Mutating a minibinder against a Ponticaulis recombinase family protein

The target is a recombinase family protein from Ponticaulis, possibly a single domain of it.

Target sequence: RNGPVMRIGYTRVSTDKQTLFQSEEALRQAGCDKIFSDFAVSATAKKRPGLIEARAALKSGDTFVVLSIDRAFRSTIEGLTVLDELHKQGITFHSIWQNIDTTTPEGRKWFTYAVADAEYEKAVISRRTKLAMQAAKDRGVKFGRKTVMTPAKQRRASKLLTEGCSGCEIARKLDISRSTMFRYAREAELMAS

Starting binder sequence: MTENEKALEELEKLIKKAAALRKEMDKAKKITPEMLKEYRSLLKRYVEISKKVEFSEKEFPNPEFFLRRRKEPIKDLKEIEKQ

The predicted pose of the binder on its target:
């Protein structure tokens, strides 16, 4: 290890320079030796050069400091993922306003459980529906509005659309509402495009 | 180690196993009944233990943050059992 142990601050501000100045001042008053920031970098999800620079400056034994996880990162899950990566490099973490400091036994305990919960949430956030659908299939149950628009009716509706039948005519033939048939046709058209 | 600390460690173990199994199920072409049974068992035990755990700021800074997030396993279990 070369050089003194550092407190390196990071903030992300999307709104205005006054808020950025206030955030940087709060980090300085919290004892940060260096402060990196990302200001209005992009609402289009561009990379965070300030975070990259902060990570490049961090060494094992240093502390990464933010005002709060929710303000520094776009989501708590993202933030905890980054913090876990830093932890594996021997870098501790301090969130000033949340009073989380992983140099303490209490903060480290919090962090351990928070990372575990974040990993679980990350694993399920976009896939929760798959498990519910599979469990229902194992019991022979169809999801959502399936009592109205069954797979068999879906196949029949799709075939009839291809043959040129109107949505109203198909709804009558399948004994479903016009709104249900229109919704299905719109969804099928979007999936085909 | 206190009973509360033991419970917290068990919760961490359970949620890590659940996350790993969930990732495996998401990659699988077909989710087997055995996988779902194990997943339900992990989540049910997590929910059971989570009701007994106390979070104090002395031992657990910012406990509201953590308490809010423990609801995800409960929601997932309810969705699976709704079938």
């Amino acid at each position: 290890r070369n050089g003194p142990v550092m407190r390196i601050g990071y903030t992300r501000v999307s709104t205005d320079k006054q808020t950025l100045f206030q955030s940087e001042e709060a980090l300085r008053q919290a004892g940060c030796d260096k402060i990196f920031s990302d200001f209005a970098v992009s609402a289009t999800a561009k990379k965070r050069p300030g975070l990259i620079e902060a990570r490049a400056a961090l060494k094992s034994g240093d502390t990464f400091v933010v005002l709060s996880i929710d303000r520094a990162f776009r989501s708590t899950i993202e933030g905890l993922t980054v913090l876990d990566e830093l932890h594996k490099q021997g870098i501790t973490f301090h969130s000033i306003w949340q009073n989380i400091d992983t140099t303490t036994p209490e903060g480290r305990k919090w962090f351990t459980y928070a990372v575990a919960d974040a990993e679980y949430e990350k694993a399920v956030i976009s896939r929760r529906t798959k498990l519910a659908m599979q469990a229902a299939k194992d019991r022979g149950v169809k999801f959502g509005r399936k009592t109205v628009m069954t797979p068999a009716k879906q196949r029949r509706a799709s075939k009839l659309l291809t043959e040129g039948c109107s949505g109203c005519e198909i709804a009558r033939k399948l004994d479903i509402s016009r709104s249900t048939m229109f919704r299905y046709a719109r969804e099928a058209e979007l999936m085909a495009s | 180690m206190t009973e509360n600390e033991k419970a917290l460690e068990e919760l961490e173990k359970l949620i890590k196993k659940a996350a790993a199994l969930r990732k495996e199920m998401d990659k699988a072409k077909k989710i087997t009944p055995e996988m779902l049974k194990e997943y339900r068992s992990l989540l049910k035990r997590y929910v059971e233990i989570s009701k007994k755990v106390e979070f104090s700021e002395k031992e657990f800074p910012n406990p509201e943050f953590f308490l809010r997030r423990r609801k995800e396993p409960i929601k997932d279990l309810k969705e699976i059992e709704k079938q």

All structures and binding outcomes described here are computed, and none is an experimental measurement.

The first variant is R70I + I80F, both in the binder's third helix. R70 only grazes target D117, and I80 has no lasting partner. Predicted affinity is essentially unchanged, so the starting design stays. Neither new side chain engages the target, which probably explains the tolerance.

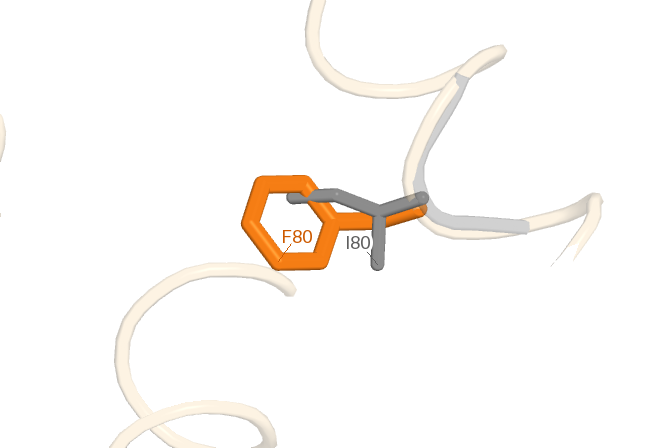
I80F, with no target residue near enough to draw; close-ups show old side chains in gray, new ones in orange and target residues in blue. These views use one predicted model apiece and draw its polar contacts as dashes; the text follows the consensus of the predictions, so the two can differ.

In K16E + Q83N, the first-helix lysine rests against target A116, while the terminal glutamine makes no stable contact. Computed binding goes down sharply, and the binder can no longer be placed reliably. Reversing the charge near the target's acidic D117 and E119 is a plausible cause, though untested alone.

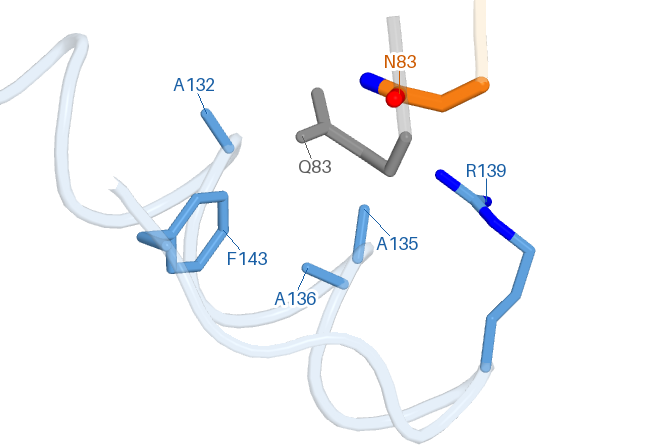
Q83N overlaid on the earlier pose, near target A135, A136 and R139.

Next comes E9K + E72I. Binder E9 brushes target Y113, and E72, in the third helix, forms a salt bridge with target R128 while lying against the like-charged E121. The calculation strongly disfavors the pair and finds no dependable pose. Isoleucine would remove the repulsion, but losing the salt bridge may cost more.

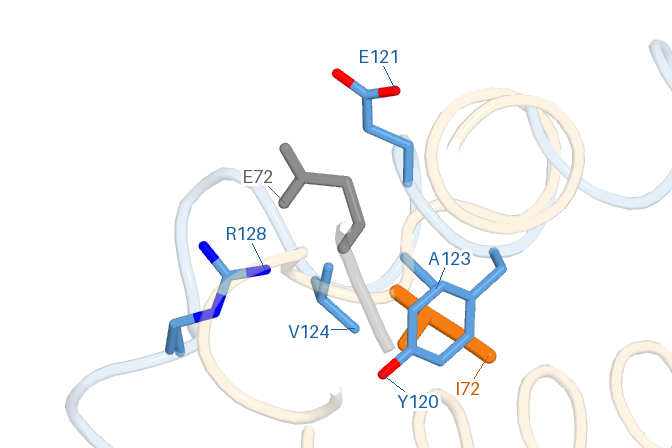
E72I overlaid on the earlier pose, beside target E121 and R128.

L36Y + K58S + P61L + D76N spans much of the binder. L36 has no regular partner, and K58 skims target E106. The loop residue P61 contacts target E106 and W110, with a backbone hydrogen bond to the latter, while D76 hydrogen-bonds to target Y120 and pairs with R128. The predicted loss is large, leaving the pose uncertain. Losing the proline's rigidity or the aspartate's charge could each contribute.

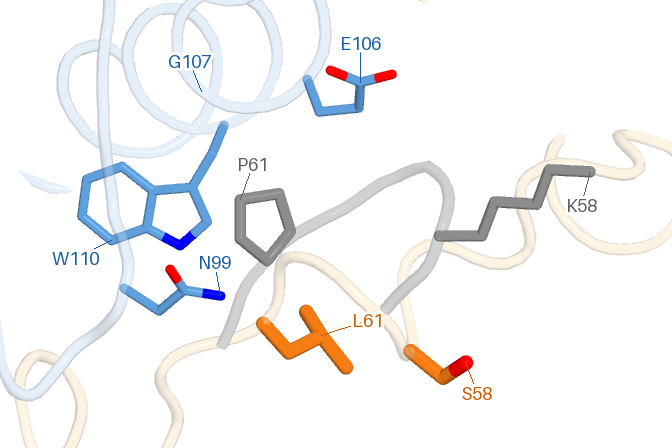
P61L and K58S overlaid on the earlier pose, near target E106 and W110.

E12I + I80G replaces a first-helix glutamate lying against target T112 and Y113, along with the unengaged I80. Predicted affinity decreases steeply, and no trustworthy complex emerges. Glycine may destabilize the end of the third helix, but the two effects cannot be separated.

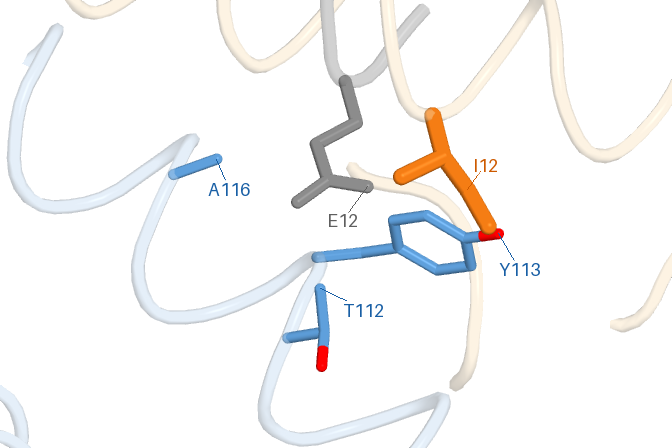
E12I overlaid on the earlier pose, by target T112, Y113 and A116.

I15Q + A18V alters neighboring turns of the first helix, where both residues meet target Y120 and I15 also meets A116. This is predicted to impair binding severely, with no reliable placement. Glutamine puts a polar group on a hydrophobic patch, and valine may crowd the tyrosine ring.

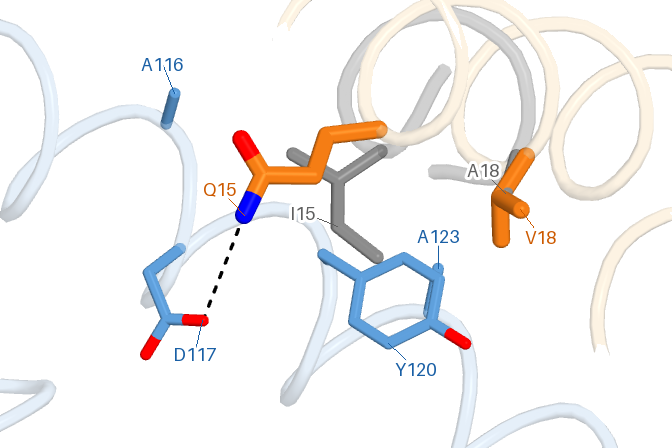
I15Q and A18V with target A116, D117 and Y120.

In Y46N + Q83F, second-helix Y46 has only a glancing contact with target D117, and Q83 has nothing persistent. Computed binding goes down and the pose is unresolved. Such sparse contacts do not explain the loss, although the tyrosine might support the binder's own fold.

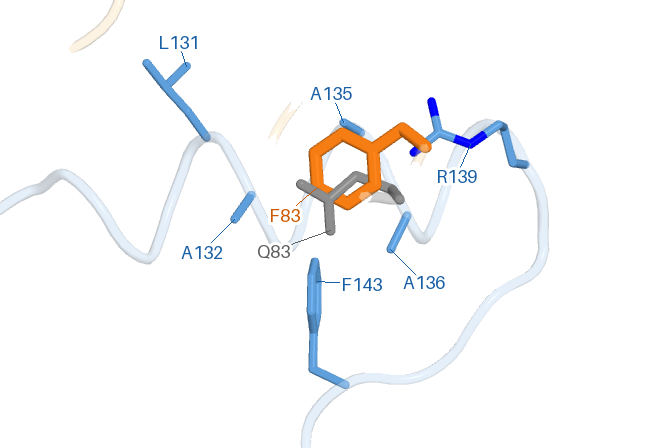
Q83F overlaid on the earlier pose, near target A136, R139 and F143.

The next variant is E12V + L21A + D26V + R68K. Binder E12 touches target T112 and Y113, and D26, late in the first helix, lies against target R127 with a backbone hydrogen bond to K130. L21 and R68 do not engage the target. Predicted affinity increases, making this the best design so far, and all four mutations are carried forward. V12 keeps the Y113 contact, V26 keeps both of the aspartate's interactions, and binder A19 now reaches target E119. Valine may suit the ring and the arginine's aliphatic stem better than the acids did, but no single mutation can be credited.

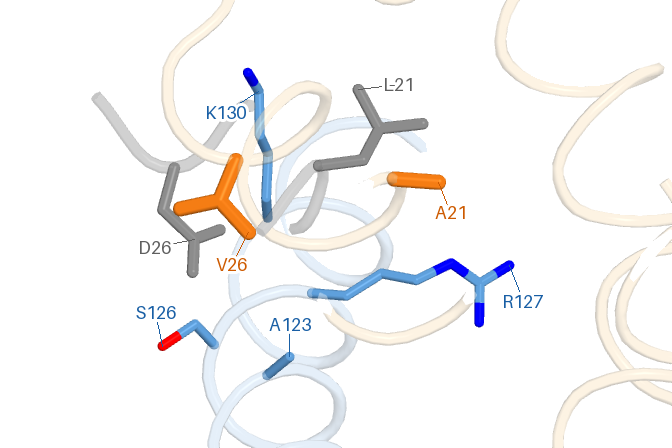
D26V and L21A with target A123, R127 and K130.

On this background comes L11S + L43I + E72W + I80E. L11 brushes target Y113, second-helix L43 and E72 both touch target Y120, E72 still pairs with R128, and I80 is free. The variant is heavily disfavored by the calculation, with no credible pose. Removing the salt bridge could be responsible, as could weakening the helical bundle with serine.

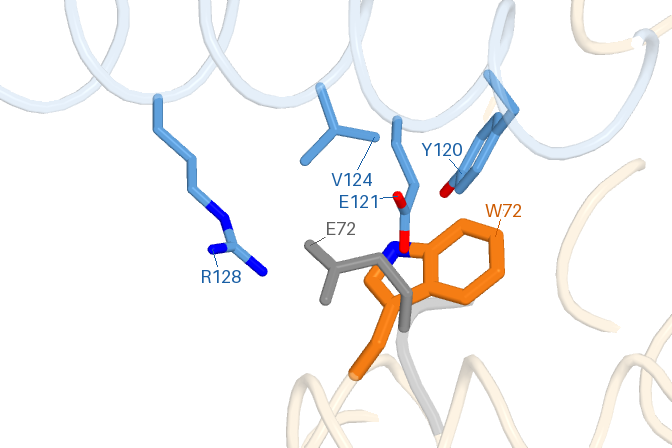
E72W overlaid on the earlier pose, among target Y120, E121 and R128.

V12Y + I15H changes the residues facing target Y113 and the A116/Y120 patch, respectively. The result is a predicted loss. Y12 spreads across target T112, Y113 and A116, and H15 hydrogen-bonds to D117, yet binder Y39 and L43 lose their packing against Y120. The new contacts seem to come at the expense of a more valuable hydrophobic cluster.

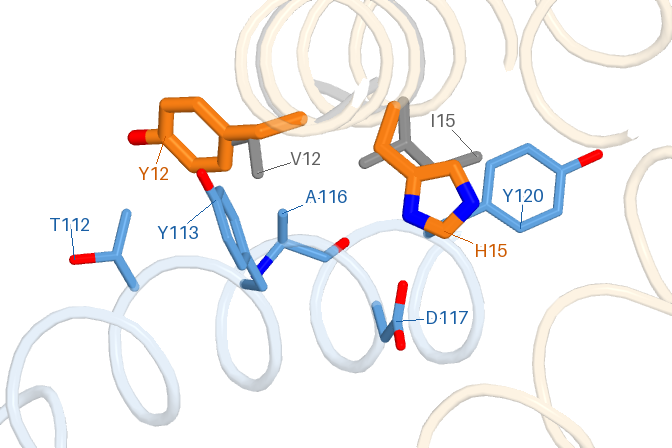
I15H and V12Y with target Y113, A116, D117 and Y120, the old binder overlaid on the new pose.

L43M + E72Y replaces two residues touching target Y120, one of them also the partner of R128. Computed binding falls a long way. The binder adopts a different pose, with M43 against target Y113 and D117, and Y72 hydrogen-bonded to target H87. Every substitution at 72 has accompanied a large predicted loss, suggesting that the glutamate helps position the binder, though it is never changed alone.

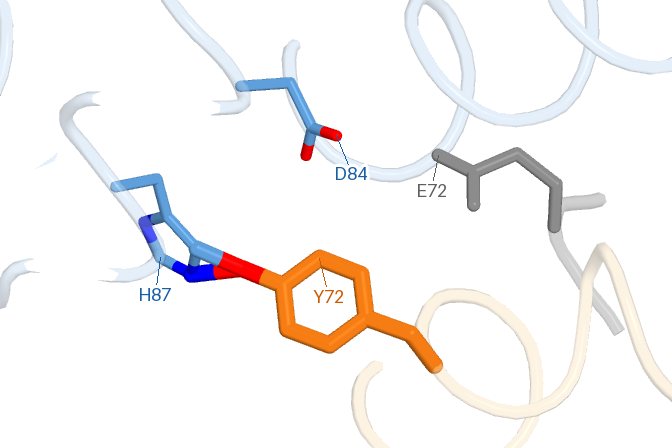
E72Y near target D84 and H87, the old binder overlaid on the new pose.

V12E + D76E restores the original glutamate against target Y113 and lengthens the acid that hydrogen-bonds to target Y120. Predicted affinity holds about level, and neither mutation is kept. E12 still touches Y113, while E76 trades the hydrogen bond for contact with target V124. Unless the effects cancel, neither the valine nor that bond is essential.

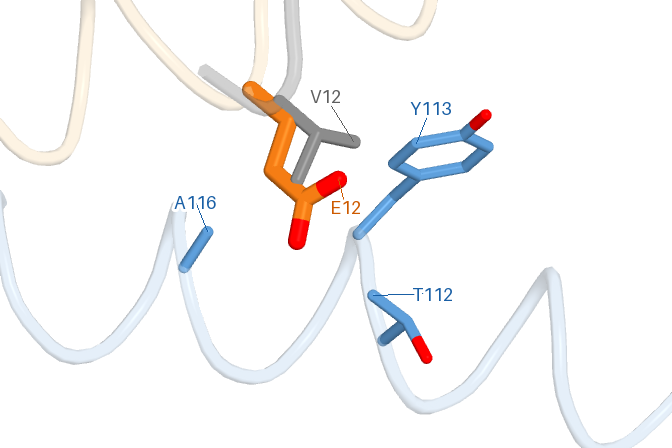
V12E beside target T112, Y113 and A116.

I15L + I80Q swaps the isoleucine on target A116 and Y120 for its isomer and makes the unengaged position 80 polar. The predicted loss is substantial, and the pose is undetermined. Shape may matter as much as hydrophobicity at 15, although the glutamine could also be responsible.

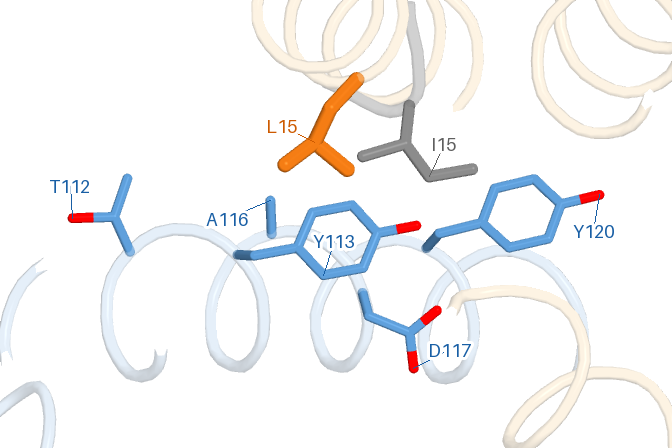
I15L overlaid on the earlier pose, by target A116 and Y120.

In V12T + I15H + I31L + F66P, V12 touches target Y113, I15 touches A116 and Y120, and the loop residue I31 touches L131. F66, in the third helix, sits against target W110, Y113 and A114. The set is predicted to impair binding greatly, with no convincing complex. Proline both removes an aromatic ring and tends to break helices, which probably compounds the change at 15.

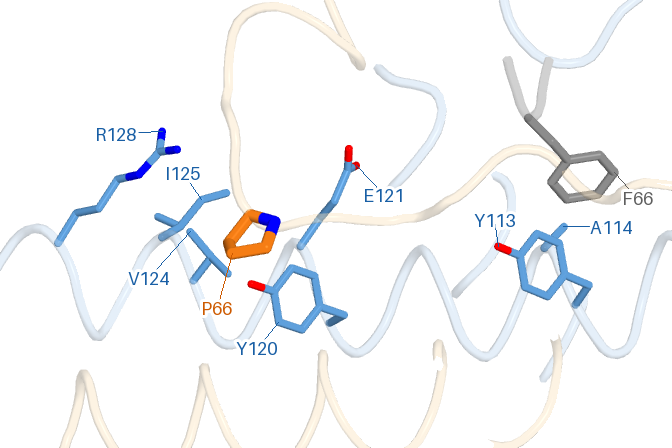
F66P overlaid on the earlier pose, with target Y113, A114 and Y120.

K44L + L67E changes residues in the second and third helices, neither in regular contact with the target. Computed binding goes up, and both are kept in the new best design so far. The pose shifts, with L44 against target E187 and E67 still unengaged. Binder R22 and M25 reach target T129 and M133, while Y39 loses its hydrogen bond to Y120. Leucine may help the second helix settle against the target's C-terminal helix, but its share of the gain is unknown.

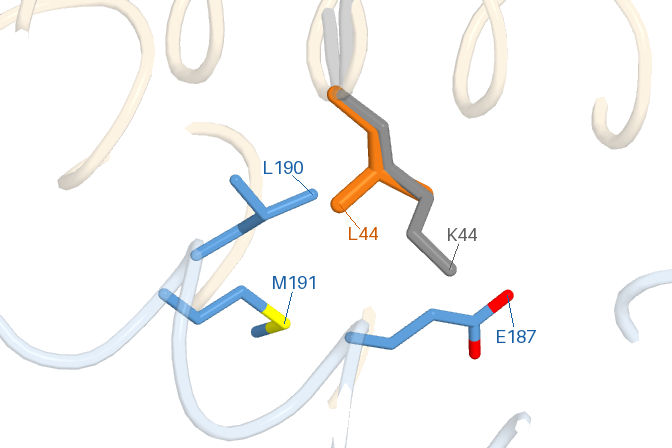
K44L with target E187, L190 and M191, the old binder overlaid on the new pose.

A19L + V26A enlarges a first-helix residue on target Y120 and shrinks one now on R128 and T129. Predicted affinity decreases markedly. L19 contacts target E119 instead, and A26 has only a backbone hydrogen bond to K130. Binder K23 loses its salt bridge to target E119, and I31 its contact with A136. Leucine may be too bulky beside the tyrosine, or alanine too small to replace valine's packing.

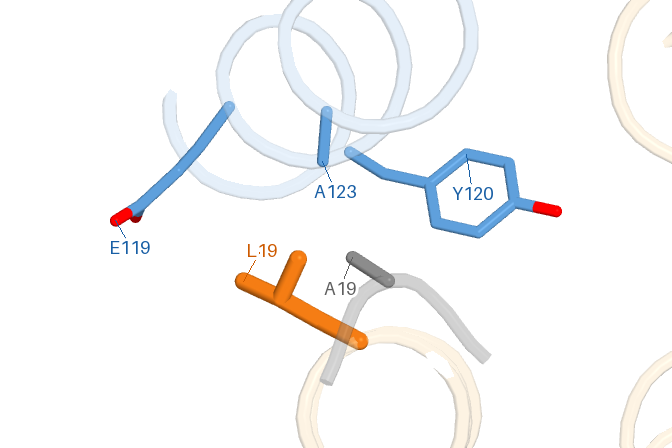
A19L beside target E119, Y120 and A123.

In K16M + R40Q, the lysine touches target A116, while second-helix R40 lies against target F143 and forms a salt bridge with E187. The calculation disfavors this pair. M16 retains A116 and adds E119, but Q40 makes no lasting contact, and as the pose shifts binder P33 and L36 leave target V141 and F143. The arginine's charge probably helps secure this helix.

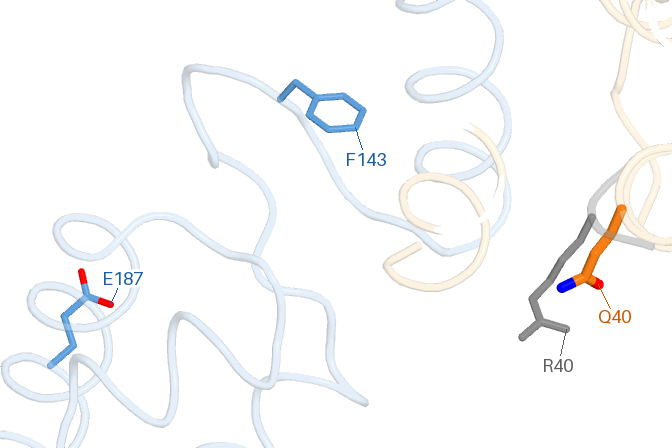
R40Q near target F143 and E187.

R22K + N62F pairs a first-helix mutation with one in the loop before the third helix. R22 contacts target A123, V124 and T129, hydrogen-bonding to the A123 backbone, and N62 touches target I100. The pair is predicted to improve binding, and both are kept. K22 hydrogen-bonds to the backbones of target Y120 and A123 and also touches I125. F62 contacts target Q98, I100 and W110, with a backbone hydrogen bond to W110. Phenylalanine probably fills this largely hydrophobic site better, while lysine suits the backbone carbonyls, and either could drive the gain.

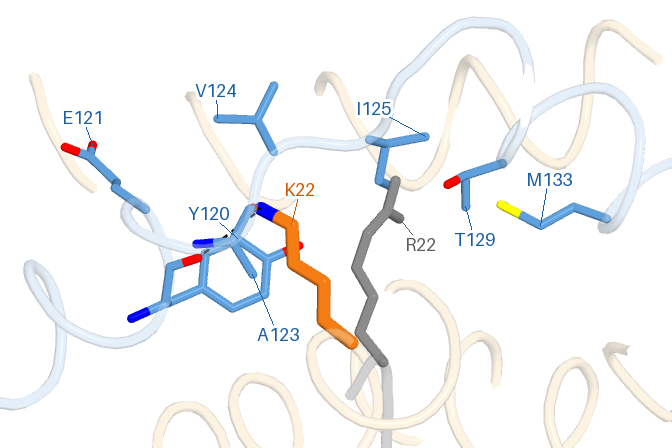
R22K with target Y120, A123, V124 and I125.

That variant is the best overall, with predicted binding far above the start and a confidently modelled interface. It carries E12V + L21A + R22K + D26V + K44L + N62F + L67E + R68K.

Final binder sequence: MTENEKALEELVKLIKKAAAAKKEMVKAKKITPEMLKEYRSLLLRYVEISKKVEFSEKEFPFPEFFEKRRKEPIKDLKEIEKQ

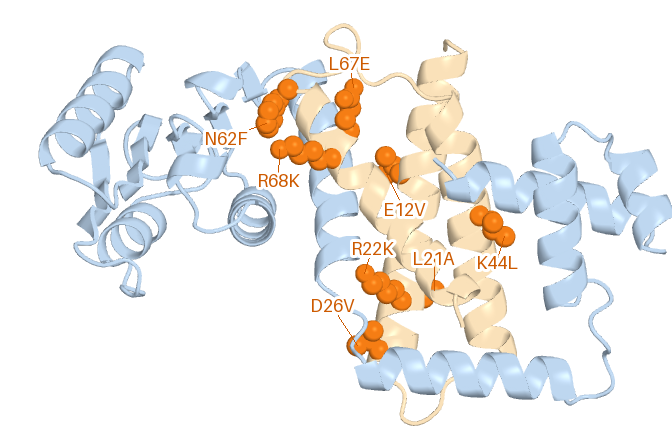
The final complex, with the target in pale blue, the binder in pale orange and side chains differing from the start as orange spheres.

The predictions favor a binder that surrounds the target's exposed aromatic rings. Target W110 and Y113 take the binder's F60, P61, F62, F65 and F66, with L8 and V12 also covering Y113. Target Y120 is enclosed by binder I15, A18, A19, Y39, L43 and P73, where the favored designs keep isoleucine at 15 and small side chains at 18 and 19.

Around that core, they favor lysine at binder position 22 for the target's backbone carbonyls, arginine at 40 for target E187 and glutamate at 72, although the final contacts do not explain that last preference. Nonpolar binder residues extend the interface, with I31 and L36 on target M133 and A136, and L44 and V47 along E187 and L190. Since mutations always came in groups, these preferences remain inferences. The calculations argue against bulky or polar replacements around target Y120, proline at binder position 66, and giving up salt bridges or established packing for a new contact.